# A minibinder for glycerate kinase I

The target is glycerate kinase I: MKIVIAPDSYKESLSAQEVATQIEAGFREVFPDASYVKLPVADGGEGTVEAMVAATRGKIVKVNVTGPLGDDTEAFFGLSGDEKTAFIEMAAASGLERVPPHLRNPLLTTSYGTGELIRSALDHGVRHCIIGIGGSATNDGGAGMVQALGAQLLDDAQQPIGFGGAELARLAHIDTCSLDPRIRQCRFEVACDVTNPLTGKQGASAVFGPQKGASEAMVEQLDQALRHYAEVIRHDLDIDVEPVPGAGAAGGMGAALLAFCGAELRRGIEIVTEALGLDELVRDASLVITGEGRIDSQTIHGKVPIGVASVAKRYHKPVIGIAGSLTADVGVVHDHGLDAVFSVLYNICSLEEALDNAADNVRMTARNIAATIKLAQAIS

The starting binder is: SERAERLAREYPDWEYREREGNWRVYETRVSDDRDLYFYEARRGIIYAVYLREGEDDPEIYWARR

Predicted structure:
Amino acid sequence: MKIVIAPDSYKESLSAQEVATQIEAGFREVFPDASYVKLPVADGGEGTVEAMVAATRGKIVKVNVTGPLGDDTEAFFGLSGDEKTAFIEMAAASGLERVPPHLRNPLLTTSYGTGELIRSALDHGVRHCIIGIGGSATNDGGAGMVQALGAQLLDDAQQPIGFGGAELARLAHIDTCSLDPRIRQCRFEVACDVTNPLTGKQGASAVFGPQKGASEAMVEQLDQALRHYAEVIRHDLDIDVEPVPGAGAAGGMGAALLAFCGAELRRGIEIVTEALGLDELVRDASLVITGEGRIDSQTIHGKVPIGVASVAKRYHKPVIGIAGSLTADVGVVHDHGLDAVFSVLYNICSLEEALDNAADNVRMTARNIAATIKLAQAIS
Amino acid sequence: SERAERLAREYPDWEYREREGNWRVYETRVSDDRDLYFYEARRGIIYAVYLREGEDDPEIYWARR
């Protein structure tokens, strides 16, 4: 009997590795001779670099980069153990949390540091970059990033434009002759869970600009600048990124990665499960266990449990979900490939108590699930 | 840009307040209802921030010295 344990973290309580460890410990009390495979999963957002480094026995590489406001700062990326894949979160270099609250202004902030992370990854010899673009401070269309990679973004006087989304309005010409040639030899995948186009009412500026500090006037200015940027890309690169689903992600990073790097925009969980080889692990599994810790109406829309269940159901494997507490509408999860679901709460308690007791509760729940499976074998 | 350098020269008596990550934050008084803050990082990068009492949209200027 082979049991694959592929949970997300219980945010603010347990890492994905700790969740998996407690599930195994509970199951081993009933099935000590079963084969257990622990595969901590992330959804392509926060924590993905660390999870992928752990799973591939890789390392974190520290890099000095240009921060969102031009300041020197230390960032990082993950390098796989075979050194062929880089795991990059743009927020490590160009994230909103790196910008003092009063300085948050997407007219000014640059993605240049993310380009420096990519260049450092290429210096390490990678042939595959997986890029998470959540939590960005920028609305510059990825212009800073591609400038760091060697693209020339020139005004009508043939001078480089400056940093920030406002500078895109001055863009006259794009020259890619100096773009790092290693980009063409590298596969770029972007963890992109939104479908927003680059411009318009549903675009980068209108939808995401305000949370980065944009006023209503700035939103209009940035949207016009991105529209102009797309026009120059169309003219000089013969690529129409403006309407592409996800082009507007992270202030237009999707557009830049498509146009300059030939990137593929994919759902984060698909990239992560593929890179971890979940398909191969599940193919001969007897049972798949997944889970997510946060309990609210969003738990049944949790990215990791749905993604893991999707993989398992391709091979017709049973899937059990272990979550925090369950709502009265819990039956909906069965429509998402979770054959059975269990709460880890054993009494009415505060959220803080649930988080503090999570490890013991996960283990106890897993042990009782295993006991139930054993009983079912006896009564058949 | 040029505005931030002029403000730095016009109000040279910066009073250190705190550090926010890579930024040293200084304050100077402009008037009773308006504060001027300077955010300074290495290599001479400066942001000047006007905050009027009760406003949510500060005026931000920058320069590299």

All structures and binding changes here come from computer prediction, and none has been measured in the lab.

## The binder's loops and strands

Our model estimates that the first step, D57->M with I60->A, diminishes binding. These substitutions remove a charge and a branched hydrophobic side chain from a binder loop. Neither version settles reliably on the target, so we have no contacts to interpret, and the starting binder remains the working design.

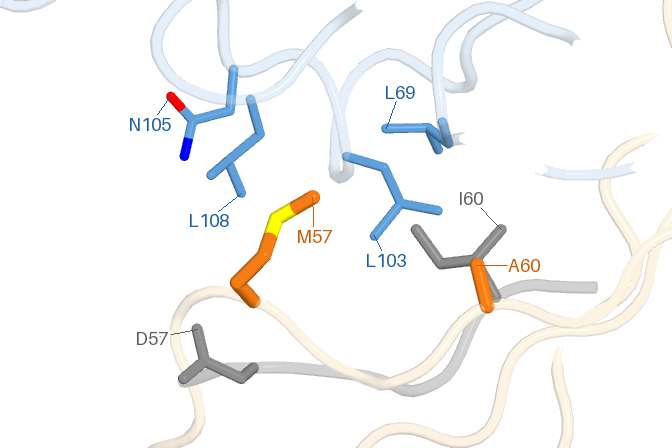
I60->A and D57->M near the target's L69, L103, N105 and L108, with the old binder laid onto the new pose (old side chains gray, new ones orange, target residues blue). In every panel, a dashed line is a polar contact in that particular model; the text goes by what most predictions agree on, which may be fewer bonds.

With N22->A and D57->N, predicted binding weakens. One binder loop loses an amide and another trades an acid for one. The placement remains too uncertain to explain the drop, and both substitutions are discarded.

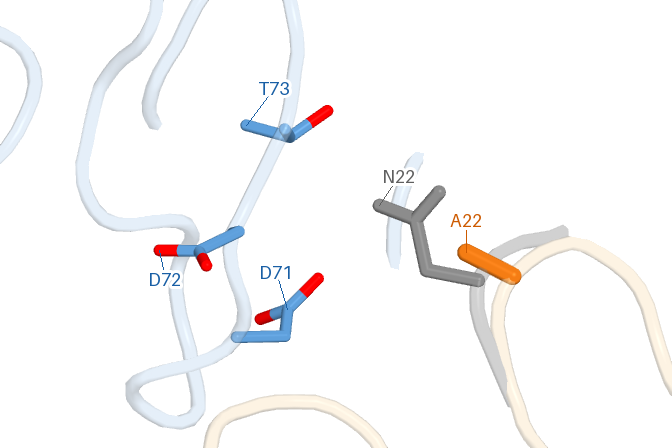
N22->A beside the target's D71, D72 and T73.

Now, when it comes to Y47->R and D57->S, predicted binding gets worse. A flexible cation replaces an aromatic ring on binder strand 4, and the loop again loses its acid. There is still no trustworthy complex to read, so we stay with the starting binder.

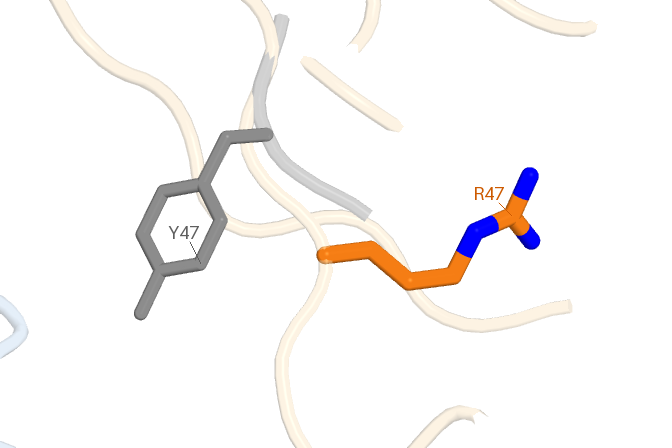
Y47->R, with the old binder laid onto the new pose and no target residue close enough to draw.

The model estimates that E20->F with L51->V boosts binding greatly. The binder now takes up a defined position. F20, on strand 1, lies against the target's V99, P100 and P101, while V51, on strand 4, meets the target's H102. Valine and proline offer a nonpolar surface that should suit a phenyl ring better than a carboxylate, and β-branched valine is generally comfortable in a strand. This step cannot divide the credit between the two, and both enter the working design.

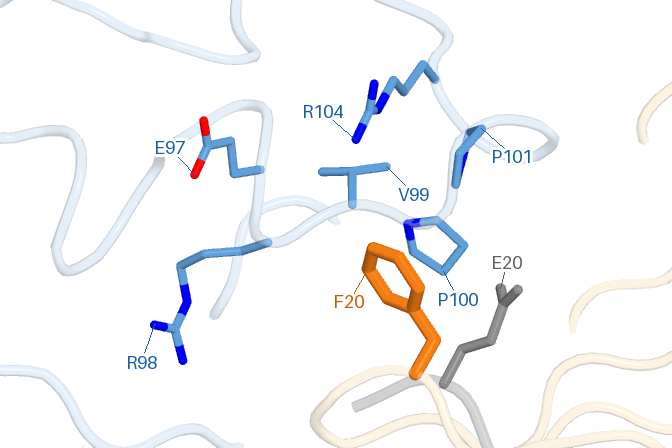
E20->F beside the target's E97 to P101 and R104.

With E10->R, F20->E and W62->R, computed binding weakens. Binder positions 10, in the helix, and 62, on strand 5, make no consistent target contact before or after. Glutamate at 20 still reaches the target's P100 but gives up V99 and P101, although the binder's W23 picks up the target's L103. Losing the ring is the likeliest cause, though it is not isolated here. We keep none of these.

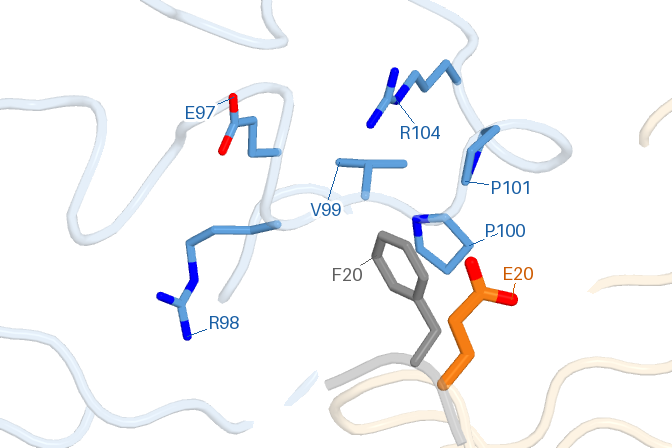
F20->E beside the target's E97 to P101 and R104.

When it comes to N22->L, R42->K and P58->A, predicted binding gets much worse, and the model can no longer place the binder reliably. In the working design, the loop residue N22 hydrogen-bonds to the target's D71 and T73, which a leucine side chain cannot do. The binder's R42 has no regular partner, and its P58 only grazes the target's H102, though that proline may help shape its loop. I suspect N22 most, but all three changed together and all are dropped.

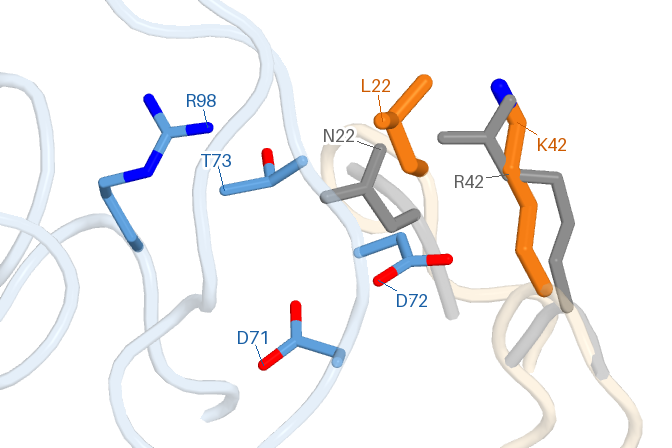
N22->L and R42->K near the target's D71, D72, T73 and R98.

The model estimates that V49->S diminishes binding. This strand 4 valine only brushes the target's H102 and L103, and serine actually adds a hydrogen bond to the H102 backbone. However, the binder's Y39 loses both its hydrogen bond and its packing with H102. The new bond apparently does not pay for that disruption next door, so valine stays.

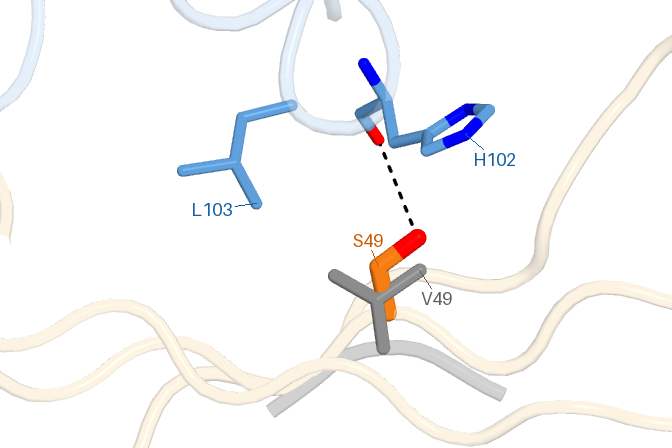
V49->S beside the target's H102 and L103.

## Around the target's L69 to T73

With N22->V and I45->H, predicted binding weakens. Valine at binder position 22 touches the target's D71 and T73 but loses asparagine's hydrogen bonds to them. On strand 4, where I45 only skims the target's L69, G70 and D71, histidine rests against G70 and D71 and hydrogen-bonds to the L69 backbone. Since position 45 gains contact, the lost polar bonds at 22 look the more probable cause. Neither substitution is kept.

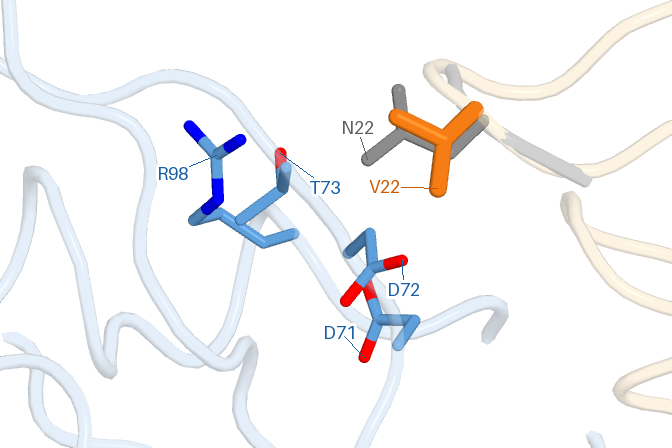
N22->V near the target's D71, D72, T73 and R98.

Now, for W14->Y, E27->R and R42->D, predicted binding gets better. These binder residues sit in a loop, on strand 2 and on strand 3, respectively, and none touches the target consistently in either form. The contacts do not explain the gain, which might come indirectly through the binder's own fold. All three join the working design.

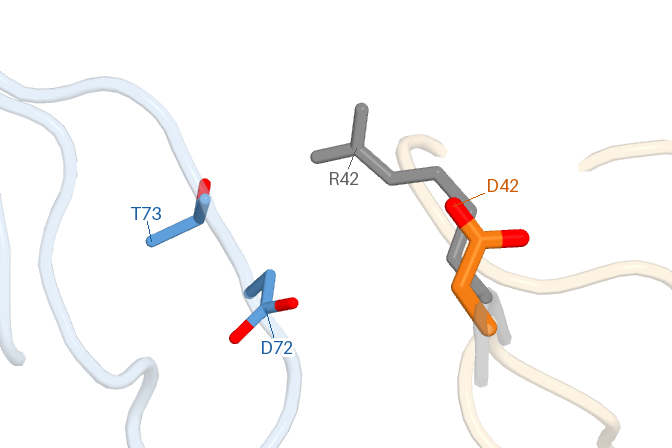
R42->D near the target's D72 and T73.

The model estimates that R43->Q leaves binding essentially unchanged. Arginine in this binder loop forms a salt bridge with the target's D72. Glutamine instead lies against D71 and D72 and hydrogen-bonds to the G70 backbone, while the binder's I45 settles onto G70. The new contacts seem to offset the lost charge pair, and with nothing gained, R43 stays.

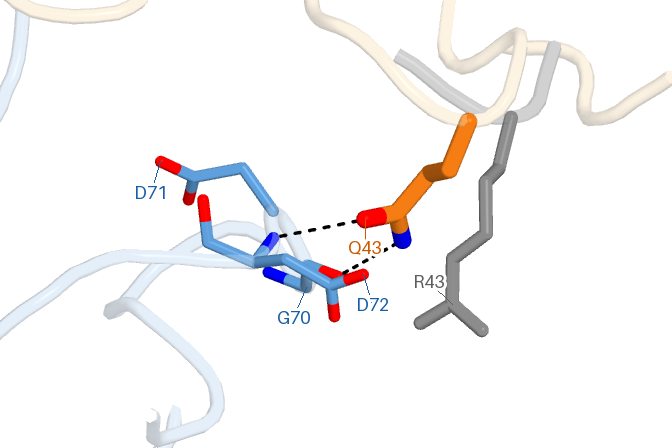
R43->Q beside the target's G70, D71 and D72.

## The proline patch and the neighboring strand

With F20->L, computed binding weakens. Phenylalanine spans the target's V99, P100 and P101, whereas leucine hardly reaches P100, and a new contact between the binder's W23 and the target's L103 does not make up the difference. This single substitution suggests that hydrophobicity alone is not enough, and that the patch favors a broad, flat ring. We keep F20.

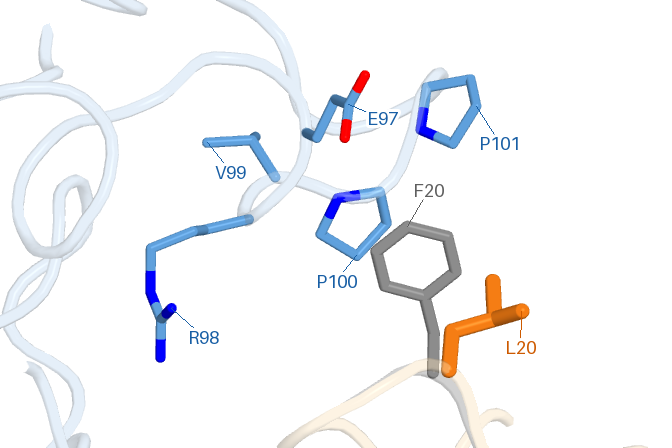
F20->L beside the target's E97 to P101.

As for F20->E with V51->L, predicted binding gets much worse. Restoring these two starting residues removes the binder's ring from the proline patch and changes its contact with the target's H102, and the complex becomes uncertain again. The earlier variant carrying E20 with V51 stayed docked, which hints that valine contributes too, although the two variants also differ elsewhere. The working design is unchanged.

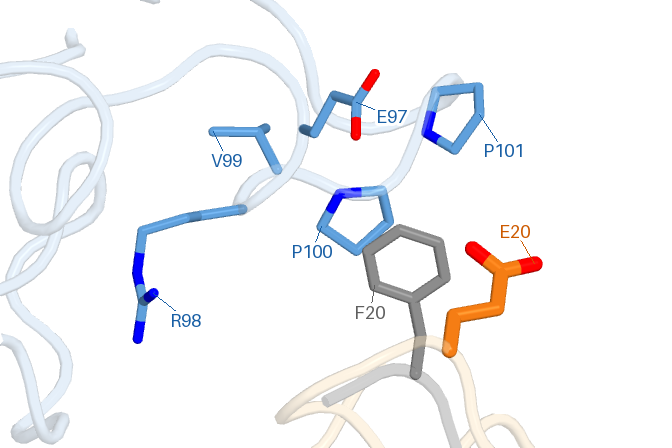
F20->E beside the target's E97 to P101.

The model estimates that Y39->F with R43->W diminishes binding. On binder strand 3, phenylalanine keeps tyrosine's packing against the target's P100, H102 and L103 but lacks the hydroxyl that bonds to H102. Tryptophan leans on the target's D72 without a salt bridge, and the binder's N22 loses its hydrogen bond to the D72 backbone. Glutamine showed that the salt bridge is replaceable, so I would look to the missing hydroxyl or tryptophan's bulk, which this step cannot separate. Both substitutions are dropped.

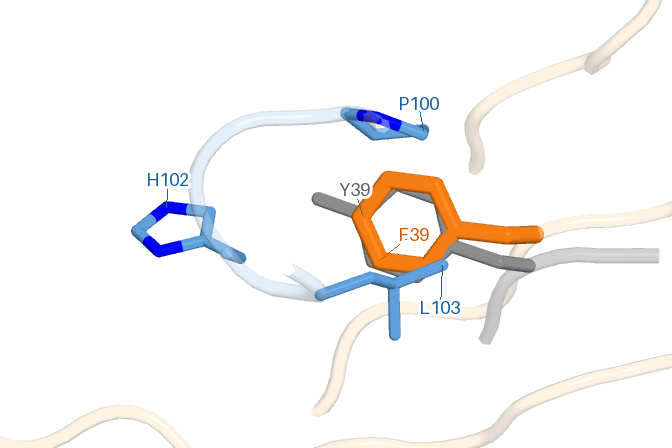
Y39->F beside the target's P100, H102 and L103.

With I45->L, predicted binding improves greatly. Where isoleucine makes only glancing contact, leucine sits against the target's G70 and D71. Moving the branch one carbon outward probably fits the surface left open by glycine's missing side chain. Elsewhere, the binder's V49 now rests on the target's L103, its D57 meets S215, and its R64 hydrogen-bonds to the G70 backbone. The whole binder seems to seat better, and L45 enters the working design.

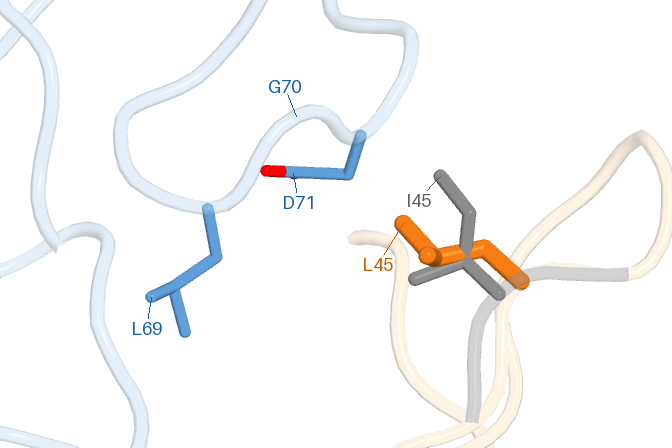
I45->L beside the target's L69, G70 and D71.

Now, when it comes to F20->K, W23->Y and V49->W, predicted binding gets much worse, and no dependable complex remains. Lysine puts a charge where the binder's F20 covered the proline patch. Tyrosine shrinks the strand 2 ring that spanned the target's L69, D71 and P100, and tryptophan may crowd the target's L103 where valine fitted. Any of these could be responsible, and none is kept.

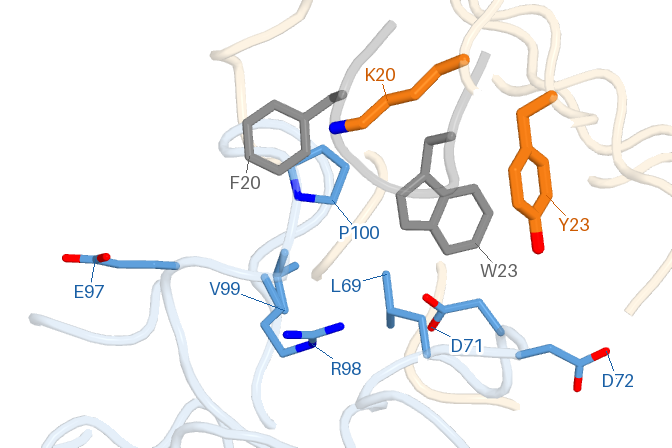
F20->K and W23->Y near the target's L69, D71, D72 and E97 to P100, with the variant laid onto the earlier design's pose.

## The interface as a whole

The best design carries W14->Y, E20->F, E27->R, R42->D, I45->L and L51->V. It has a confidently modelled interface and is predicted to bind far better than the start.

Its sequence is: SERAERLAREYPDYEYRERFGNWRVYRTRVSDDRDLYFYEADRGLIYAVYVREGEDDPEIYWARR

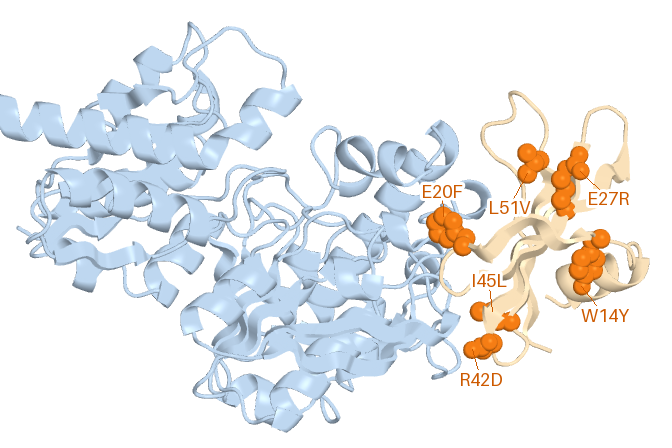
The final complex, with the target pale blue, the binder pale orange and side chains that differ from the start as orange spheres.

Over the target's V99 to L103, the predictions favor aromatic rings and compact nonpolar side chains. The binder's F20 covers the prolines, Y39 packs against and hydrogen-bonds to H102, and V49 and V51 meet L103 and H102, respectively. The binder's W23 and Y47 link this stretch to the target's L69, while Y37 adds contact with H102 and I60 with L103, N105 and L108. The individual value of these last four residues is untested.

Along the target's G70 to T73, the predictions favor a close fit with polar partners: leucine at binder position 45, a hydrogen-bonding asparagine at 22, and arginine or glutamine at 43, with R64 reaching the G70 backbone.

They argue against leucine at binder position 20 and serine at 49. Less directly, because other substitutions came along, they also disfavor a charge at 20, a nonpolar residue at 22, loss of the Y39 hydroxyl, and tryptophan at 43 or 49. A new hydrogen bond seems worth having only if the contacts around it survive.